Designing a nanobody against a histidine-containing phosphotransfer protein

How do you cover a surface where oily side chains lie among polar and charged ones? Burying the oily ones is generally favorable, but each polar group stripped of water needs a new partner. That was the problem on this largely helical face of a eukaryotic histidine-containing phosphotransfer protein. All the structures and outcomes here were computed, so they are plausible predictions that no experiment has checked.

The target sequence: MPAQYSDARSEEGSTGMPEFGDSIDLATFEQILEMDDDEDEREFSKSIVYDFFSQAETTFEKMDSNLESKDLDQLSALGHFLKGSSATLGLTKLKDSCEKIQHYGAHKDETGANVISDDNVCLKACGKLIKQAKEEFREAEKALRKFYHDE

The starting nanobody: QVQLVESGGGLVQAGGSLRLSCAVSGRFARFANVGWFRQAPGKEREFVAGIELFDGTTYVADSAKGRFTISRDNAKNSVYLQMDSLKPEDTALYYCAATFILTEYGINDPSGYDYWGQGTQVTVSS

This is the structural model for those sequences.
């Protein structure tokens, strides 16, 4: 159906507003939006997303601390943790960067296929990826706060 | 509104099997973790098994290892607890629990779950 006749103007079609680009998989995020009782308020999805913002900020602080203490096992666990939450919301870029942190923390290359035994190589990669993940998080956070009208 | 609906409980003789089901009622939901817990009368609620739905990693309590298996069916949006070699001490009310966002609580901690079903009774006769 052409968009002009469909409910493209739909007040329920908030999924057509955001410029998520490729940082947020809309099909995945819409599954969370479908759980809202009221599209105008979206209390449920907003609470899930804003809880994730707090969780991510705390996790990045822990990553910084464990990078300084050179604790690759903890970096891998934190990467795994944030990857799972990011995947649930459709934050594809952040999920992918966290997966790479998980792999480097486990002495693997970014694909998880090849062993890297040198801790310093893994730590340097994690440091770069943590920086990248923070940027990807801020990009997604900005888009989501704009979506919920809470800039 | 999200509801978790357990089914598959009942009365069974020791050594028997049951399969519990946890289904999402209402609008579609994408959970991060699903856990099974149980509570016998006068006892504290205890962890039985859990699954991380992102990658399918499963966890089973020591008391149930080798006897219980947790699995999922994405097409039916359901999680199952296969209970084999049932014992009278498995008698309890079995709860399905879920959360959307991972927390610092482990998969075996009830505090890590935001949504709980009403429970399904499992009774194992000797």
């Amino acid at each position: 159906m052409p968009a002009q006749y469909s409910d493209a103007r739909s007040e329920e079609g908030s999924t057509g507003m955001p410029e998520f680009g490729d940082s947020i998989d809309l099909a995945t995020f819409e599954q969370i939006l479908e759980m809202d009782d009221d599209e105008d308020e979206r209390e449920f999805s907003k609470s899930i997303v804003y809880d994730f913002f707090s969780q991510a900020e705390t996790t990045f602080e822990k990553m910084d601390s464990n990078l300084e203490s050179k604790d690759l096992d903890q970096l891998s666990a934190l990467g795994h943790f944030l990857k799972g939450s990011s995947a649930t919301l459709g934050l594809t870029k952040l999920k992918d960067s966290c997966e790479k942190i998980q792999h480097y923390g486990a002495h693997k290359d970014e694909t998880g296929a090849n062993v890297i035994s040198d801790d310093n190589v893994c730590l340097k990669a994690c440091g770069k990826l943590i920086k990248q993940a923070k940027e990807e998080f801020r990009e997604a956070e900005k888009a989501l706060r704009k979506f919920y009208h809470d800039e | 509104q999200v509801q978790l609906v357990e089914s598959g409980g009942g009365l069974v003789q020791a050594g028997g099997s049951l399969r519990l089901s946890c289904a999402v009622s209402g609008r579609f939901a994408r959970f991060a973790n699903v856990g099974w817990f149980r509570q016998a009368p006068g006892k504290e609620r205890e962890f039985v098994a859990g699954i991380e739905l992102f990658d399918g990693t499963t966890y089973v309590a020591d008391s149930a290892k080798g006897r219980f298996t947790i699995s999922r069916d994405n097409a039916k949006n359901s999680v199952y607890l296969q209970m084999d070699s049932l014992k009278p001490e498995d008698t309890a009310l079995y709860y399905c629990a879920a959360t959307f966002i991972l927390t610092e609580y482990g998969i075996n901690d009830p505090s890590g779950y935001d949504y709980w079903g009403q429970g399904t009774q499992v009774t194992v006769s000797s």

We number residues sequentially along each chain, without an antibody scheme. Every substitution was in the binder, whose variable loops are CDR1, CDR2 and CDR3. The starting design, our initial running best, could not be placed reliably on the target.

1. We began with Arg27→Met + Asp55→Ser, in CDR1 and CDR2, where neither residue had known partners. The variant was predicted to bind worse. It too lacked a dependable pose, so no contacts could explain the decline.

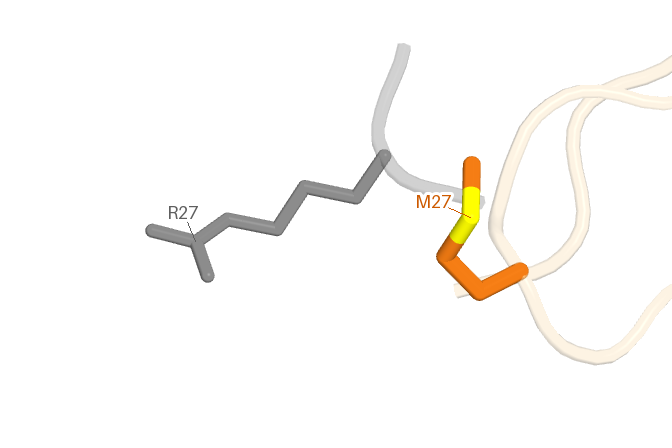
Arg27→Met, with no target residue near enough to draw; in the close-ups, old side chains are gray, new ones orange and target residues blue. Only one of the repeated predictions is pictured each time, with dashes for its possible hydrogen bonds; the text follows the consensus of the predictions, so the two can differ.

2. Next came Phe54→Trp + Asp55→Tyr, at CDR2 positions with no established contacts. In silico, affinity declined relative to the running best. The larger aromatic rings brought no settled binding mode, and the cause remained unclear.

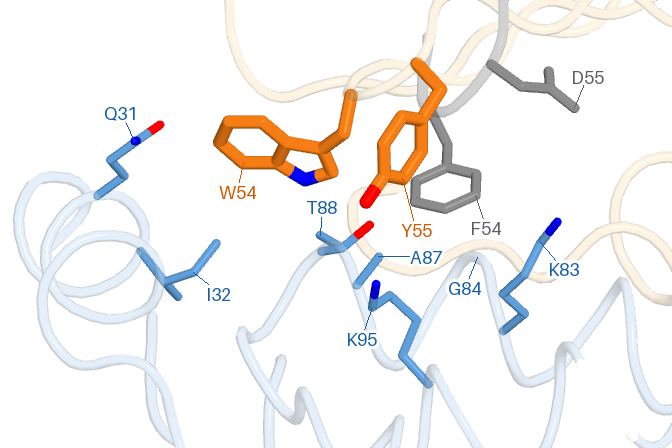
Phe54→Trp + Asp55→Tyr, with target residues including Lys83, Gly84, Ala87 and Thr88.

3. Ile101→Leu + Leu102→Ser changed adjacent CDR3 residues, also without known partners. Judged against the running best, the predicted hold was far firmer, and we carried both substitutions forward. A credible pose emerged, with Leu101 against the target's Ile48, Asp51, Phe52 and Ser85. Ser102 rested on target Phe81, its backbone hydrogen-bonding to target Gln55 and Ser85. Its hydroxyl bonded to the Ser85 side chain and the backbones of Phe81 and Ser85. Pairing a hydrophobic anchor with a small polar neighbor probably suited this mixed surface, though neither could take sole credit.

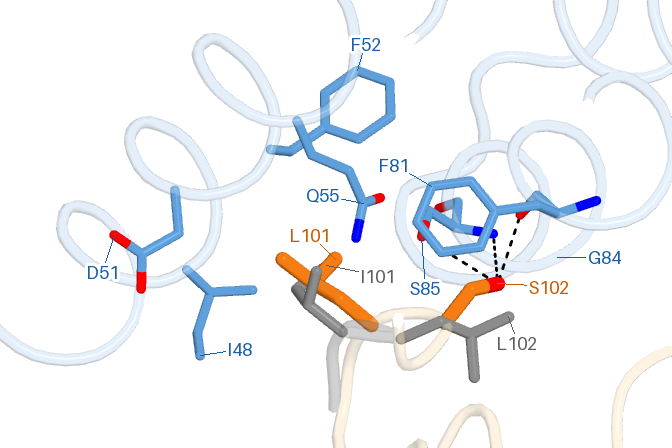
Ile101→Leu + Leu102→Ser, with target Ile48, Asp51, Phe52, Gln55, Phe81 and Ser85.

4. Glu52→Asp + Thr103→Val replaced a hydrogen-bond partner of target His80 and a residue that grazed target Phe81. The modelled interface bound much worse. The shorter Asp52 hardly reached His80, which bonded to binder Asp55 instead, while Val103 still grazed Phe81. In CDR1, Ala29 gained packing, but Arg30 lost contacts with target Thr28, Gln31 and Ala87, suggesting a disturbance beyond the substituted sites.

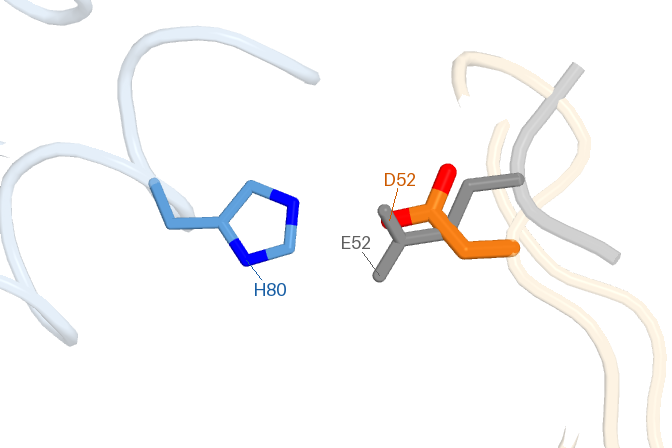
Glu52→Asp, with target His80.

5. We then tried Arg27→Asn + Ser102→Lys. Arg27 had formed a salt bridge with target Asp37, lain against Met35 and hydrogen-bonded to the backbone from Glu34 to Asp36; Ser102 had bonded around target Ser85. Computed affinity fell far below the running best. Asn27 met target Gln31 instead, and Lys102 kept only the Phe81 packing and the backbone bond to Gln55. Binder Glu52 and Asp55 also lost their bonds to target His80 and Lys83. Disrupting two polar networks at once probably accounted for the drop.

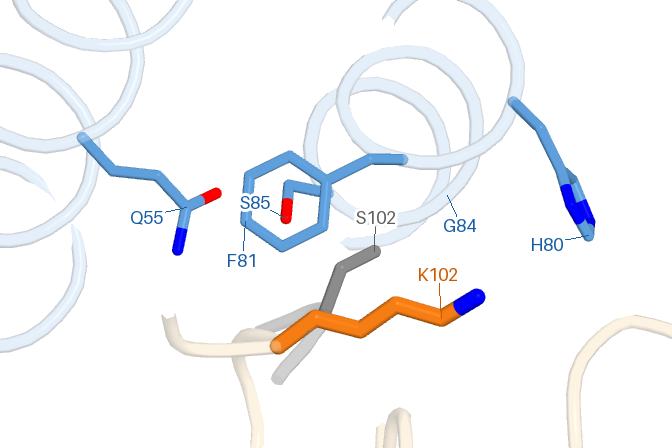
Ser102→Lys, with target Gln55, His80, Phe81, Gly84 and Ser85.

6. Ser102→Asp + Tyr115→Asn exchanged that serine's hydroxyl and a CDR3 ring that brushed target Phe44. The predicted hold was much looser, and no reliable pose remained. Aspartate is a poor hydrogen-bond donor and may have clashed with backbone carbonyls, though losing the tyrosine could also have mattered.

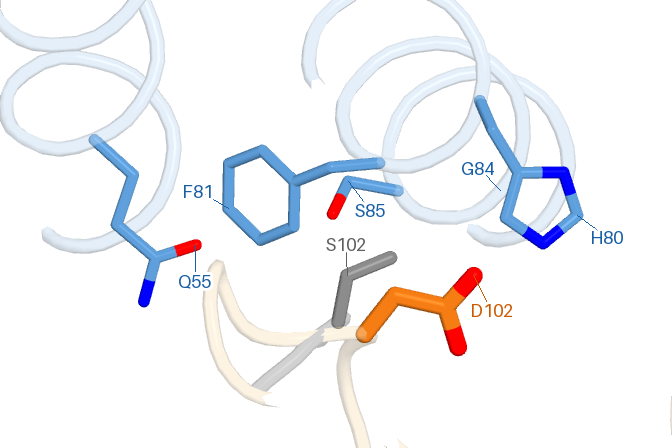
Ser102→Asp, with target Gln55, His80, Phe81, Gly84 and Ser85.

7. Glu52→Asp + Thr57→Arg altered CDR2, where Glu52 bonded to target His80 and Thr57 had no lasting contact. The variant was predicted to bind about as well, and the running best stayed. Asp52 again fell short, but Arg57 leaned on His80 and binder Asp55 hydrogen-bonded to it. Either Arg57 compensated, or Asp52 was tolerable and Val103 had been the greater burden in trial 4.

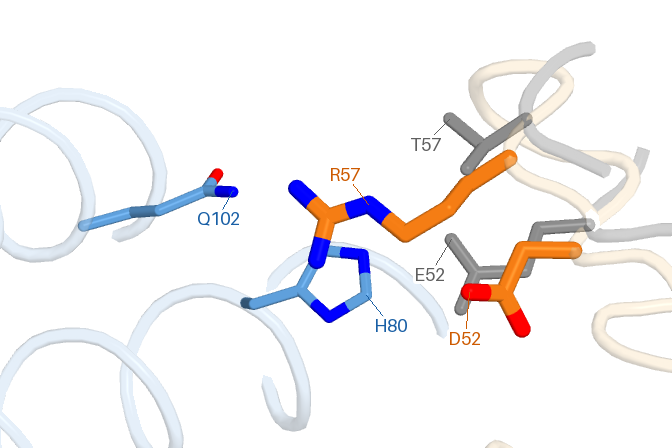
Glu52→Asp + Thr57→Arg, with target His80 and Gln102.

8. Glu52→Asn + Tyr59→Asn again involved target His80, which the glutamate bonded to and the tyrosine just touched. In silico, affinity declined. Neither asparagine kept a steady contact, and binder Asp55 lost its salt bridge to target Lys83. The shorter side chains apparently left His80 without a replacement partner.

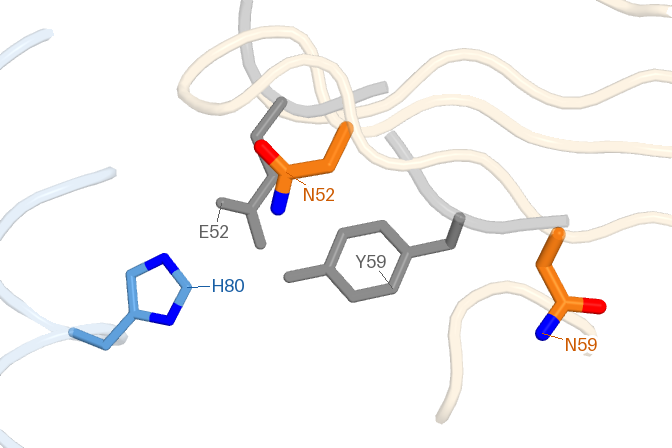
Glu52→Asn + Tyr59→Asn, with target His80.

9. In Thr99→Asn + Ser102→His, the threonine had no regular partner, whereas the serine bonded to target Gln55, Phe81 and Ser85. The modelled hold was far looser. Asn99 made no steady contact either. His102 kept its backbone bonds and lay against target Phe81 and Gly84, but that packing seemingly could not replace the hydroxyl's bonds.

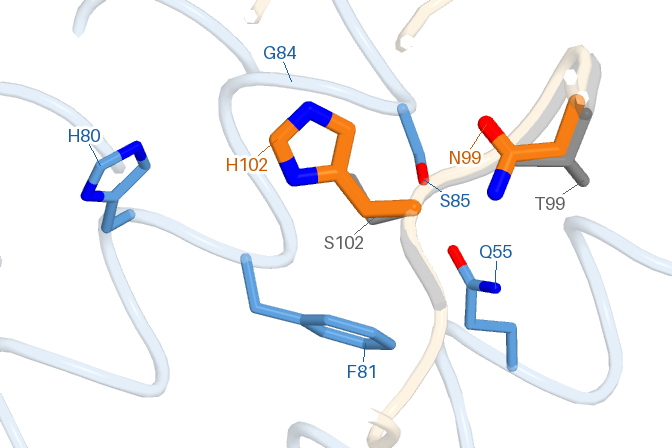
Thr99→Asn + Ser102→His, with target Gln55, His80, Phe81, Gly84 and Ser85.

10. Glu52→Gln + Glu104→Trp replaced two acids, one bonded to target His80, the other resting on target Phe81. Predicted binding was much worse, with no trustworthy pose. Lost charge or tryptophan's bulk might have been responsible, but there were no contacts to tell us.

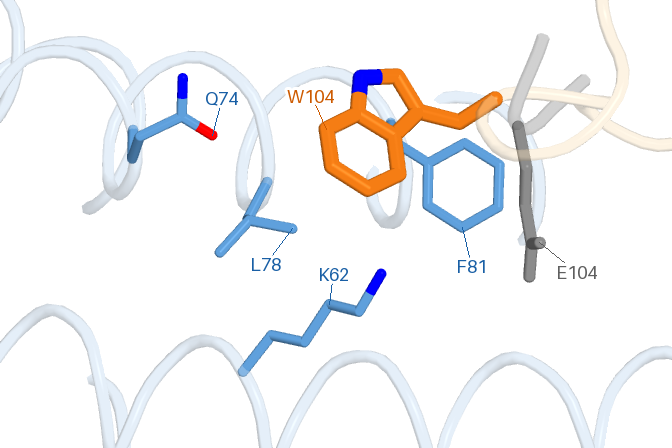
Glu104→Trp, with target Lys62, Gln74, Leu78 and Phe81.

11. Asp55→Glu + Ser102→Glu changed the salt-bridge partner of target Lys83 and the serine beside target Ser85. Computed affinity slipped below the running best. Glu55 preserved the bridge, and binder Phe28 gained packing on target Gln31. Glu102, however, lacked the hydroxyl's bonds, and binder Glu52 released target His80; those losses probably outweighed the gain.

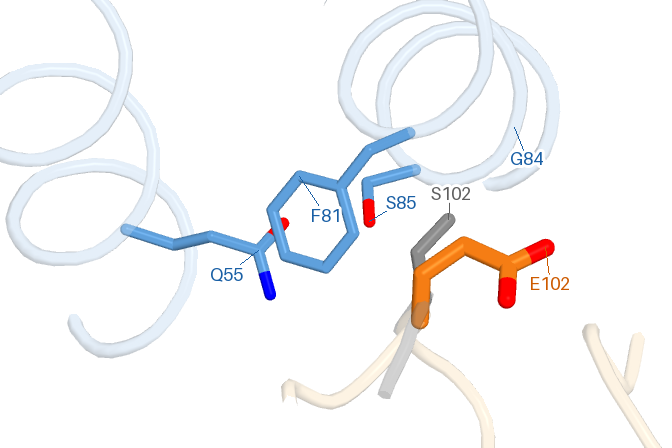
Ser102→Glu, with target Gln55, Phe81, Gly84 and Ser85.

12. Ala32→Gly + Thr103→Asp concerned light contacts, CDR1's alanine with target Gly84 and Thr88, and the threonine with target Phe81. The predicted hold was looser. Gly32 skimmed only Thr88, and Asp103 still skimmed Phe81. Binder Arg30 lost contacts with target Thr28 and Ala87, and Ser102 lost its bond to Phe81, so the original residues may have helped position their neighbors.

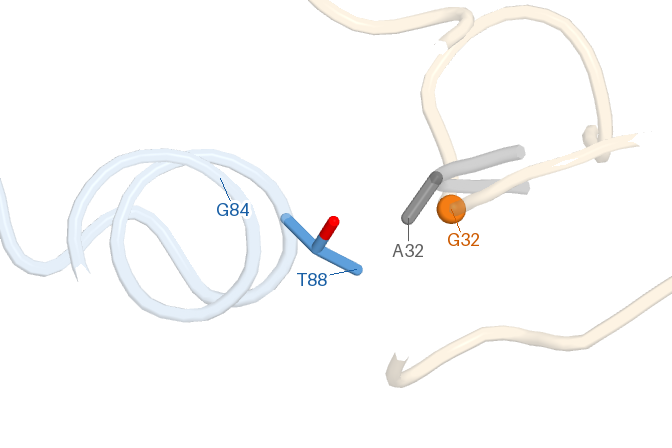
Ala32→Gly, with target Gly84 and Thr88.

13. Ser102→Tyr + Thr103→Tyr replaced the bonded serine and its lightly engaged neighbor, both beside target Phe81. The modelled interface bound worse. Tyr102 kept its backbone bonds and packed against target Phe81 and Gly84, while Tyr103 only brushed Gln55 and Phe81. Binder Asp55 lost its salt bridge. Tyrosine's hydroxyl presumably sat too far out to stand in for serine's.

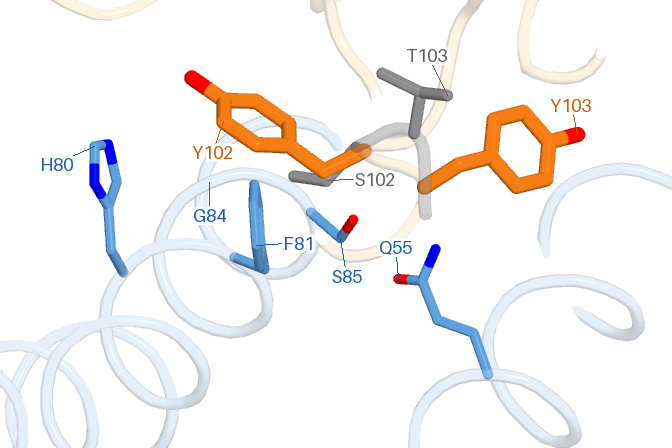
Ser102→Tyr + Thr103→Tyr, with target Gln55, His80, Phe81, Gly84 and Ser85.

14. Arg27→Glu + Glu104→Arg reversed two charges, one engaging the target from Glu34 to Asp37, the other lying on target Phe81. In silico, affinity declined. Arg104 still lay on Phe81, but Glu27 retained only the packing on target Met35. An acid facing that acidic stretch was the likelier liability.

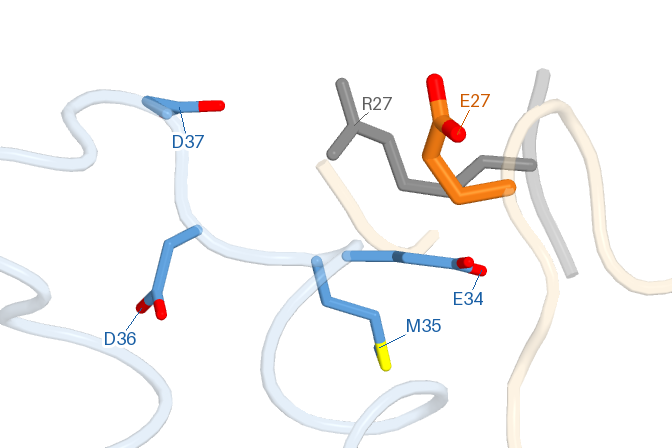
Arg27→Glu, with target Glu34, Met35, Asp36 and Asp37.

15. Leu101→Ala + Thr103→Asn changed the leucine nestled against target Ile48, Asp51, Phe52 and Ser85, and the threonine grazing Phe81. The predicted hold was far looser, and the pose became unreliable. Alanine was probably too small to cover the hydrophobic patch, although Asn103 may have contributed.

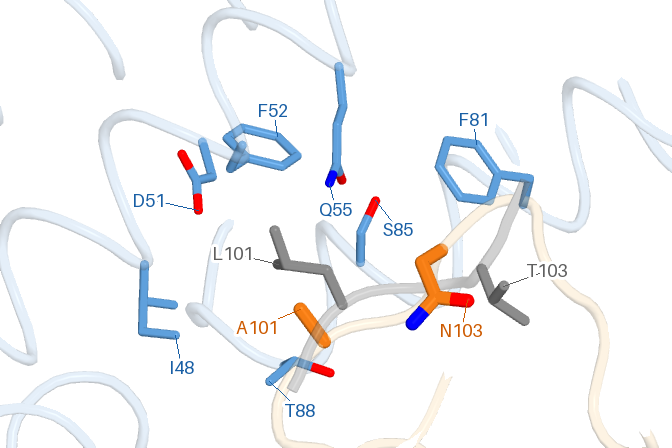
Leu101→Ala + Thr103→Asn, with target residues including Ile48, Phe52, Phe81 and Ser85.

16. In Phe28→Thr + Asp114→Ala, the CDR1 phenylalanine had just touched target Gln31 and Met35, and the CDR3 aspartate had no stable contact. The variant was predicted to bind better and became the running best. Binder Thr28 only grazed Met35, and Ala114 had no steady partner. Elsewhere, binder Arg30 gained packing on target Thr88, and Phe54 on target His80, while Asp55's salt bridge and Phe100's backbone bond to Thr88 disappeared. The benefit seemed indirect, perhaps from resettled loops, and could not be assigned to either substitution.

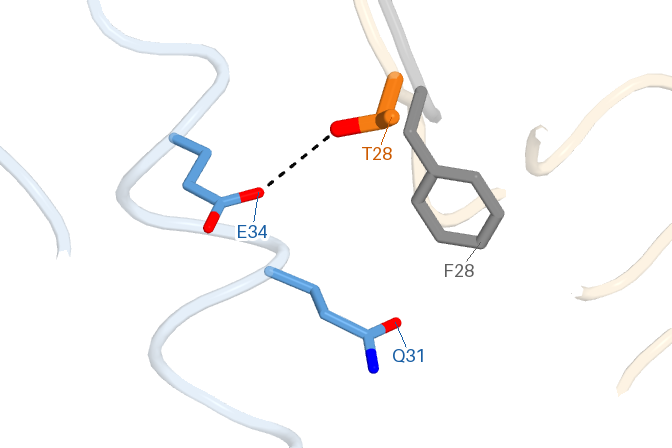
Phe28→Thr, with target Gln31 and Glu34.

17. On that background, Ser102→Glu + Thr103→Pro replaced the serine bonded around target Ser85 and the threonine grazing Phe81. Computed affinity fell far below the running best. Glu102 again kept the backbone bonds without the hydroxyl's, and Pro103 only brushed Phe81. Binder Val2, Arg27 and Arg30 lost contacts with target Phe44, Asp37 and Gln31, respectively. Proline's rigidity may have shifted the binder, compounding the loss of serine.

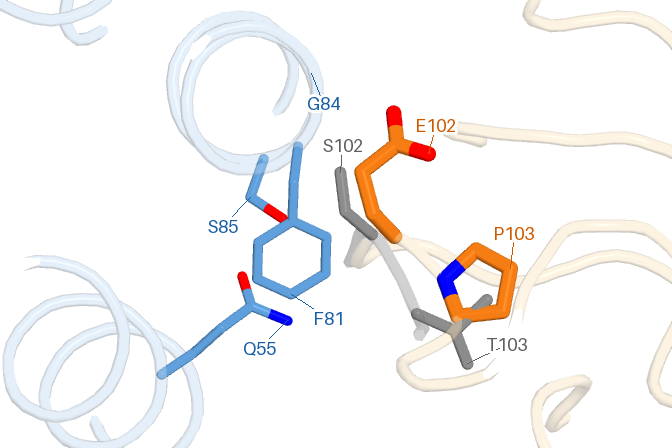
Ser102→Glu + Thr103→Pro, with target Gln55, Phe81, Gly84 and Ser85.

The overall best came from trial 16 and carried Phe28→Thr + Ile101→Leu + Leu102→Ser + Asp114→Ala. It had a confidently modelled interface and was predicted to bind far better than the start.

Its sequence: QVQLVESGGGLVQAGGSLRLSCAVSGRTARFANVGWFRQAPGKEREFVAGIELFDGTTYVADSAKGRFTISRDNAKNSVYLQMDSLKPEDTALYYCAATFLSTEYGINDPSGYAYWGQGTQVTVSS

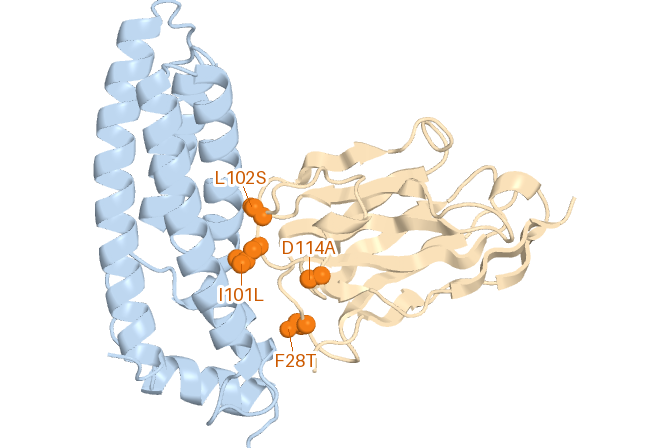
The final complex, with the target pale blue, the binder pale orange and side chains that differ from the start as orange spheres.

So what did this target want? The predictions favored hydrophobic cover from CDR3, with binder Leu101 against target Ile48, Phe52 and Leu89, and Phe100 against Met35, Phe44 and Ile48. Next door, they favored a small hydrogen-bond donor, Ser102, at target Phe81 and Ser85.

Around that core, they favored a long positive side chain, binder Arg27, toward target Asp37, and Arg30 across target Gln31, Ile32, Ala87 and Thr88. Binder Phe54 supplied a ring over target His80, Lys83 and Gly84. The acids Glu52 and Glu104 met target His80 and Lys62, although the bond to His80 appeared replaceable, and the bridge to Lys83 dispensable.

The predictions disfavored bulk or charge at binder position 102, shrinking Leu101 and removing Arg27's positive charge. Every variant that replaced Thr103 also fared worse, despite its slight contact. Because substitutions always came in pairs, each of these single-position preferences remains an inference.